Client: My target is an antibiotic biosynthesis monooxygenase from Verrucomicrobiales, possibly a single domain of it.

Target: MIFAKIHYSKPYEEMHDGMLSFLESRFDRVQGGLQCDSWIWIHFGQDKVAVDTFTSMNHEVKSATHGKHVGEVMRALQEKYQVEVYPEPETEAHEAL

Starting minibinder: NLVAEAFALIDIIKNYPGDNNAVVKLYILEGADIVLEVMKDPGISEEEVKEVKREMREALKVLKSKVENPDLRDKIETFIKRLQ

The two are predicted to dock like this:
């Protein structure tokens, strides 16, 4: 499920390190990489929030589940970035089956 | 024929070495799109849909075994789980 989109004019490759470092400063269990897409995972026990560019050239906030974990990540990102929160979560194509 | 196109893509995915992350991403996205088109086509039997989904799931398992990128492996696994 896609909960939000982060708006910026720079390529996501240039945004990756700053965004990863920012999220690492706010959450305990963060990992990420930049091999093709930028991807950042924030772990909350068995839940994961993904902030990645898999379905958009700008980072999107994704989770398999609703909950406080998604809200916490979106609120943190709103302190530094322009975040468009979707009224309804969107389904990724590979999830819609 | 859409079913034939789906099996051609399945064969391409199954045989791909998994060594270019942009190509893996493209195949995940194109694979999802063609399965959805097959599922939506009223001219395609329930048995044909099941066979396409089964063969796609097997191809994705093979592809995942070759892919090192953790994010792409997670996307492939999510796709596999949605194919019953």

What is the site like?

Consultant: It combines the target's aromatic W39, W41 and F54 with charged D37, K48 and D52, plus the chain's end from E92 to L97. The binder meets it mainly through helices 2 and 4. Every structure and effect on binding here comes from computation, not experiment.

Client: Would the binder bind better or worse after the substitution D74T?

Consultant: Far worse, by prediction. D74, on binder helix 4, rests against the target's W41 and forms a salt bridge with its K48. The variant cannot be placed reliably, but neutral threonine presumably forfeits that charge pairing.

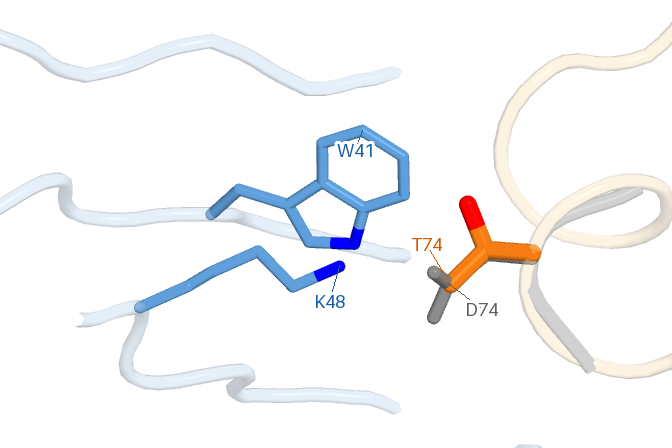
D74T overlaid on the earlier pose, with the old side chain gray, the new one orange, and target W41 and K48 blue. Throughout, dashed lines are the polar contacts of just the one model drawn; the text goes by what most predictions agree on, which may be fewer bonds.

Client: Is R82A an improvement over the running best?

Consultant: Yes, a predicted improvement, and it carries forward. On helix 4, alanine gives up arginine's hydrogen bond to the target's E95 backbone but still touches E95 and L97. Binder I28 gains target H94 and binder T78 gains target E95, while binder L36 leaves target A96. A smaller side chain may let the helices settle better.

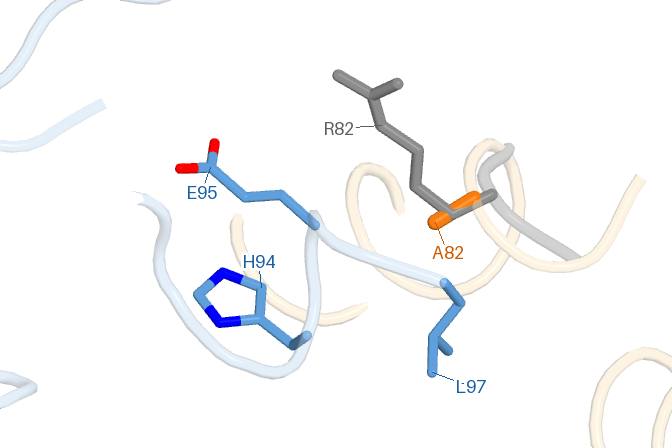
R82A beside target H94, E95 and L97.

Client: Would K25N hurt how this binder sticks to the target?

Consultant: Yes, it's predicted to hurt badly. K25, on binder helix 2, lies against target C36, D37 and F54, pairs with D37's charge, and hydrogen-bonds to the backbone of T53 and F54. No trustworthy pose emerges with asparagine, which probably lacks the necessary reach and charge.

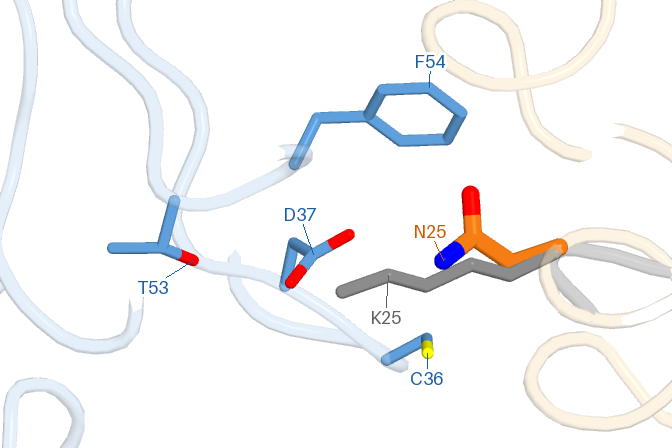
K25N overlaid on the earlier pose, with target C36, D37, T53 and F54.

Client: Does K25V leave binding intact?

Consultant: No, it severely impairs predicted binding, and the variant's placement is uncertain. Valine's short hydrocarbon side chain can supply neither the salt bridge nor the hydrogen bonds, a likely reason.

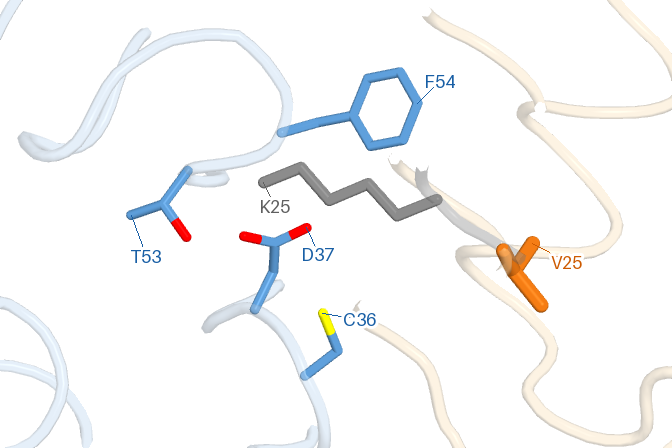
K25V superimposed on the earlier pose, near target C36, D37, T53 and F54.

Client: Would binding be better or worse after D74R?

Consultant: Far worse, as modelled. Arginine finds no stable partner where aspartate meets target W41 and K48, and the binder shifts. Its K25 leaves target D37 and F54 and picks up hydrogen bonds to Y12 and T53. Repulsion from the target's K48 may drive the move.

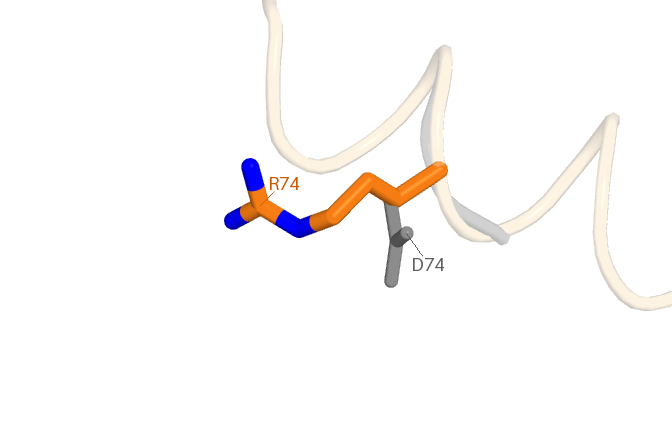
D74R with the old binder overlaid on the new pose and no target residue near enough to draw.

Client: Is D71G an improvement over the running best?

Consultant: No, it's a predicted step backward. D71, on binder helix 4, contacts target W39 but sits near the like charges of D37 and D52. Glycine only grazes target W39 and W41, while binder K75 pairs with target E92 and nears positive K62. Lost packing or a less stable helix may outweigh the relief from repulsion.

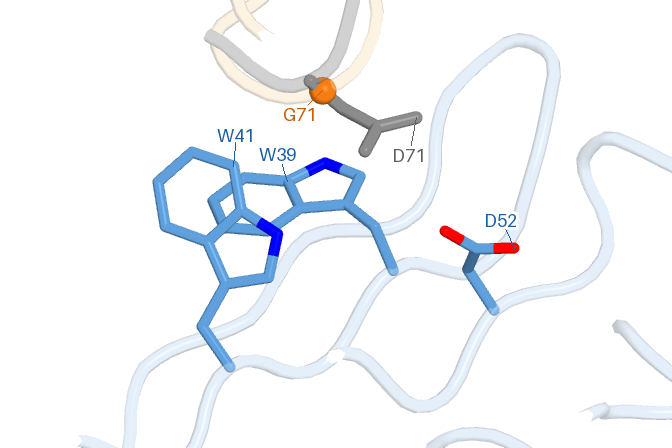
D71G with target W39, W41 and D52.

Client: Would K75D hurt binding?

Consultant: Yes, it's expected to hurt greatly. The binder's K75, on helix 4, forms a salt bridge with target D52 and leans on F54 and H94. The variant has no dependable pose; placing an acid opposite an acid is a plausible cause.

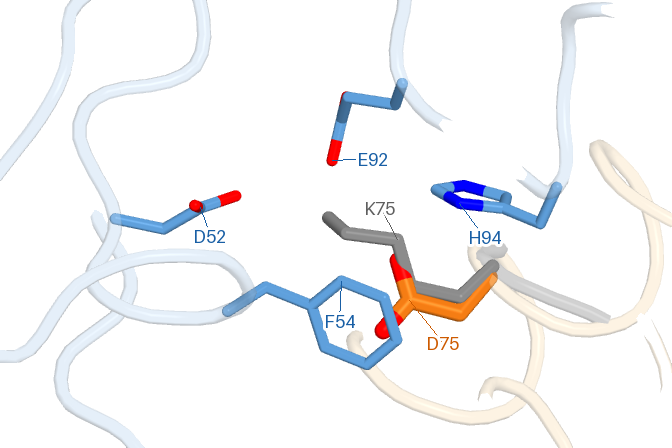
K75D overlaid on the earlier pose, with target D52, F54, E92 and H94.

Client: Does K25H leave binding intact?

Consultant: No, computed binding falls sharply, with no reliable placement. Histidine is shorter than lysine and mostly neutral, so it probably cannot engage target D37 and the nearby backbone together.

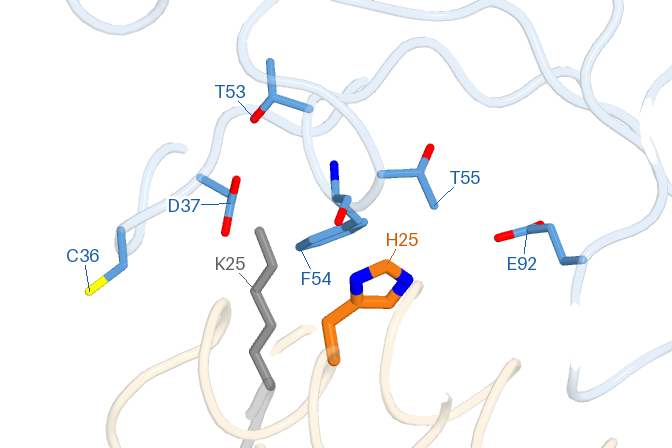
K25H among target residues including C36, D37, T53 and F54.

Client: Would the binder bind better or worse after A22R?

Consultant: Better, by prediction, so it joins R82A in the running best. On helix 2, alanine hardly reaches the target's C36, whereas arginine packs against it. No salt bridge appears, so the benefit may come from length more than charge.

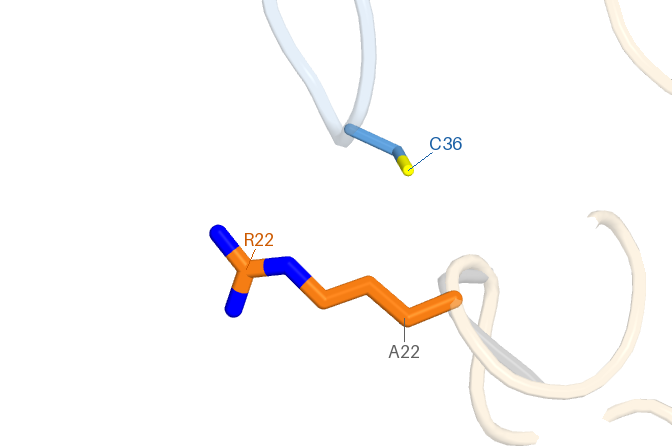
A22R next to target C36.

Client: Is the D71H variant an improvement?

Consultant: Yes, a predicted improvement, and it is kept too. Histidine retains contact with target W39, hydrogen-bonds to D37, and fits against D37, D52 and F54. Binder K25 also gains contact with target C36, and binder K75 a salt bridge to target E92. The ring seems to relieve repulsion while filling space that glycine leaves empty.

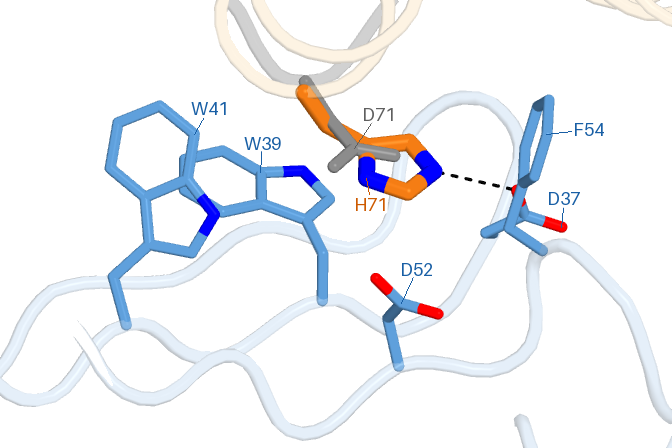
D71H with target D37, W39, W41, D52 and F54.

Client: Would L83E hurt how the binder sticks?

Consultant: Yes, it's predicted to hurt. Leucine on helix 4 nestles against the target's L97, which glutamate scarcely contacts, and binder I28 loses target H94. A charged group likely suits this hydrophobic neighbour poorly.

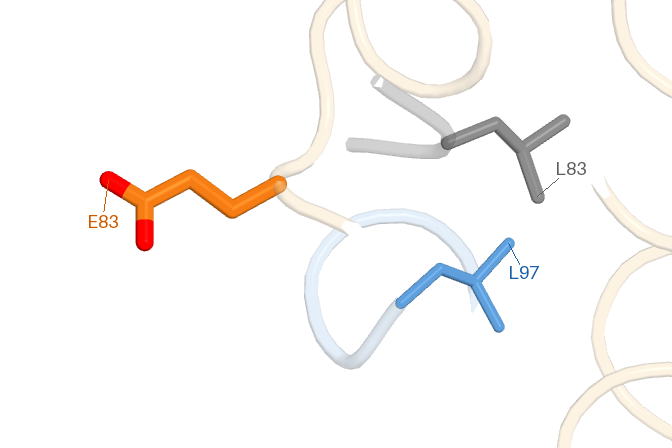
L83E near target L97, with the old binder overlaid on the new pose.

Client: Does N69R leave binding intact?

Consultant: No, it greatly impairs modelled binding. N69, in a binder loop, only brushes target Q35, C36 and W39, while arginine makes firmer contact with Q35. These contacts don't explain the loss.

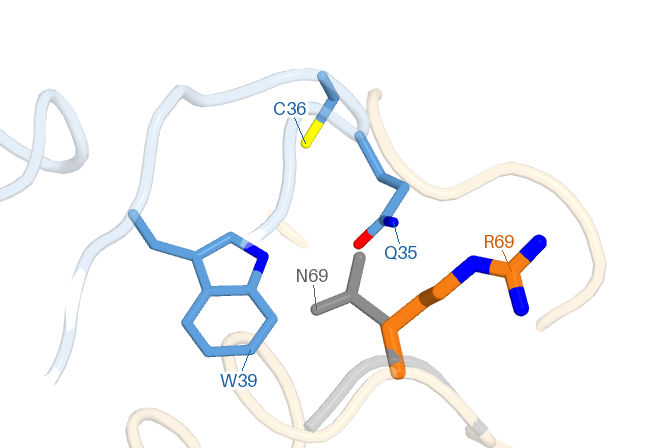
N69R with target Q35, C36 and W39.

Client: Would binding be better or worse after K75R?

Consultant: Neither, it's predicted to be similar, so lysine stays. Arginine keeps target F54 and the E92 salt bridge, loses the D52 bridge and H94 contact, and avoids like-charged K62. Elsewhere, binder L36 and A82 gain contacts while I28, A32 and P70 lose some. The changes may roughly cancel.

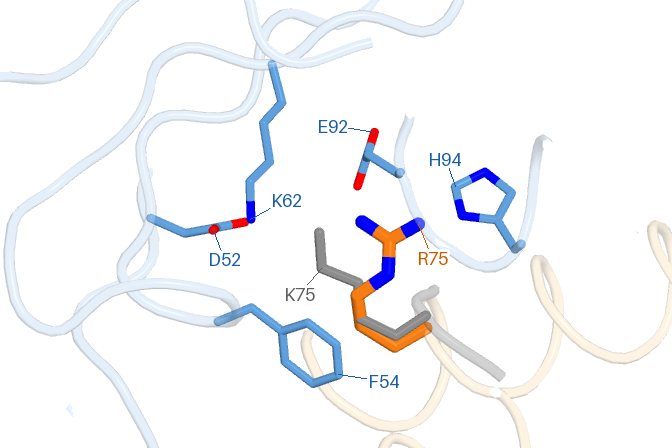
K75R with target D52, F54, K62, E92 and H94.

Client: Is K25V an improvement on the running best now that it carries R22 and H71?

Consultant: No, this trial predicts a large step backward. Valine touches only target F54, without lysine's salt bridge or hydrogen bonds. Binder H71 loses packing against target D37 and F54, and binder P70 against target W41. A new hydrogen bond from binder N69 to target Q35 apparently cannot compensate.

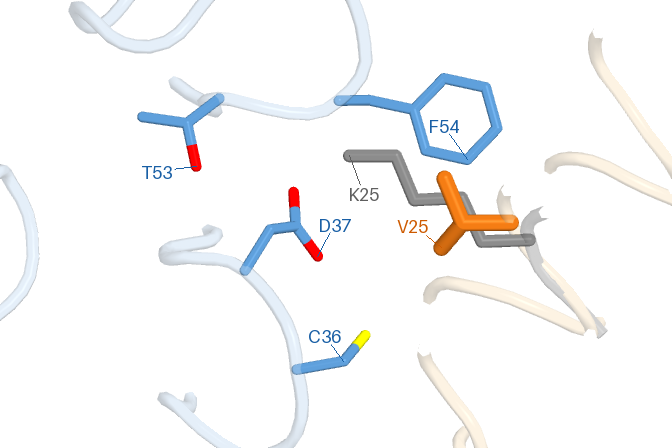
K25V beside target C36, D37, T53 and F54.

Client: Would L29Y hurt binding?

Consultant: No, no real effect is expected, and leucine stays. Both side chains reach from helix 2 to the target's F54. Tyrosine adds a hydrogen bond to its backbone, which may merely repay the cost of displacing water.

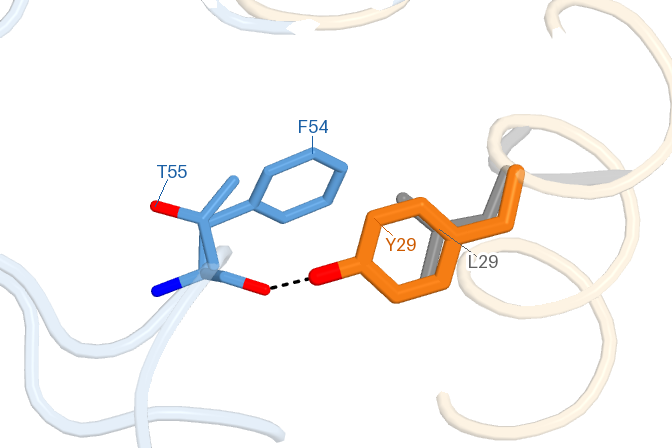
L29Y with target F54 and T55.

Client: Does H71W leave binding intact?

Consultant: Yes, predicted binding is essentially untouched, and histidine is retained. Tryptophan extends the packing to target C36 and W41 and hydrogen-bonds to D52 instead of D37. Binder L36 gains target A93, but binder P70 and K75 lose target W41 and H94, respectively. The larger ring may gain contact at its neighbours' expense.

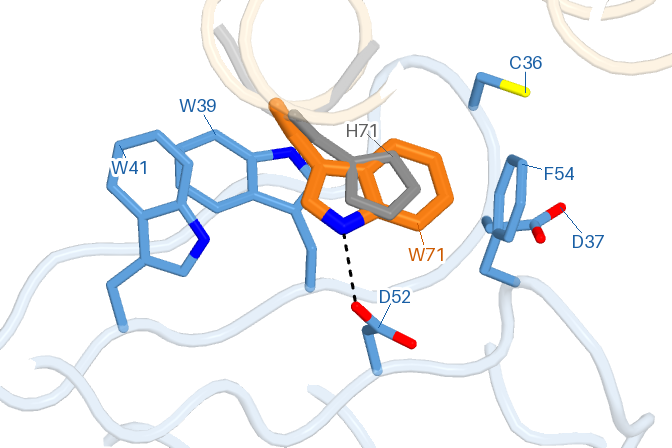
H71W with target C36, D37, W39, W41, D52 and F54.

Client: Would the binder bind better or worse after H71T?

Consultant: Far worse, by prediction. Threonine keeps only target W39, losing the hydrogen bond to D37 and the packing against D37, D52 and F54. It is probably too small to span this patch.

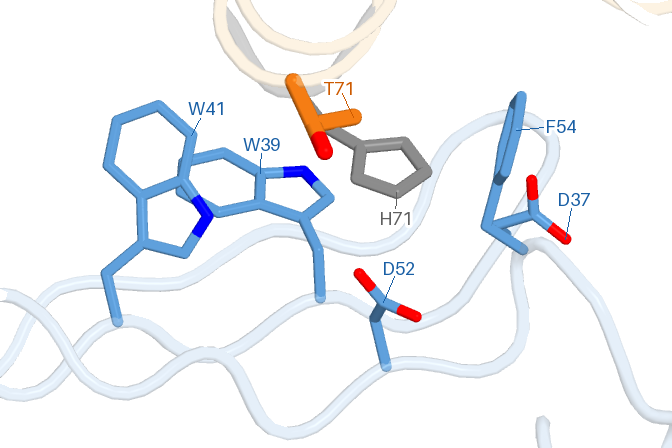
H71T with target D37, W39, W41, D52 and F54.

Client: Which design is best overall?

Consultant: The one carrying A22R, D71H and R82A, predicted to bind far better than the start, with a confidently modelled interface.

Final design: NLVAEAFALIDIIKNYPGDNNRVVKLYILEGADIVLEVMKDPGISEEEVKEVKREMREALKVLKSKVENPHLRDKIETFIKALQ

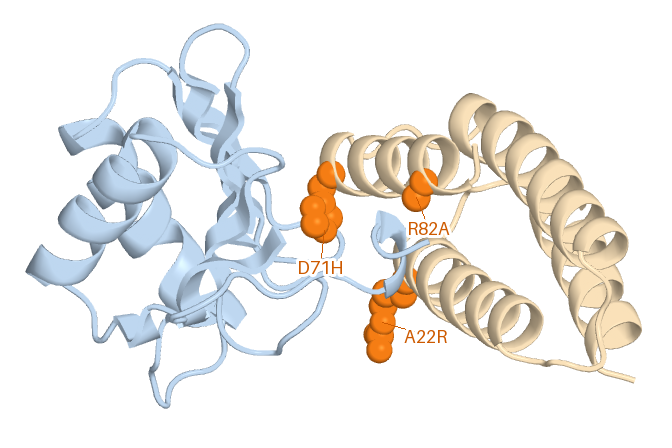
The final complex, with the target pale blue, the binder pale orange and the substituted side chains as orange spheres.

Client: What does this target want from a binder?

Consultant: The predictions favor matched charges: binder K25 reaching target D37 and the T53 and F54 backbone, binder D74 facing target K48, and lysine or arginine at binder position 75 near target E92. At binder position 71 they favor a ring that can hydrogen-bond, histidine or tryptophan, over aspartate, glycine or threonine.

Around that core, they favor binder L83 against target L97, a small residue at binder position 82, and either leucine or tyrosine at 29. Arginine is preferred to alanine at 22, although its contact with target C36 is not evident in the final complex. They argue against replacing the binder's K25, removing the negative charge at 74, putting an acid at 75 or 83, or placing arginine at 69.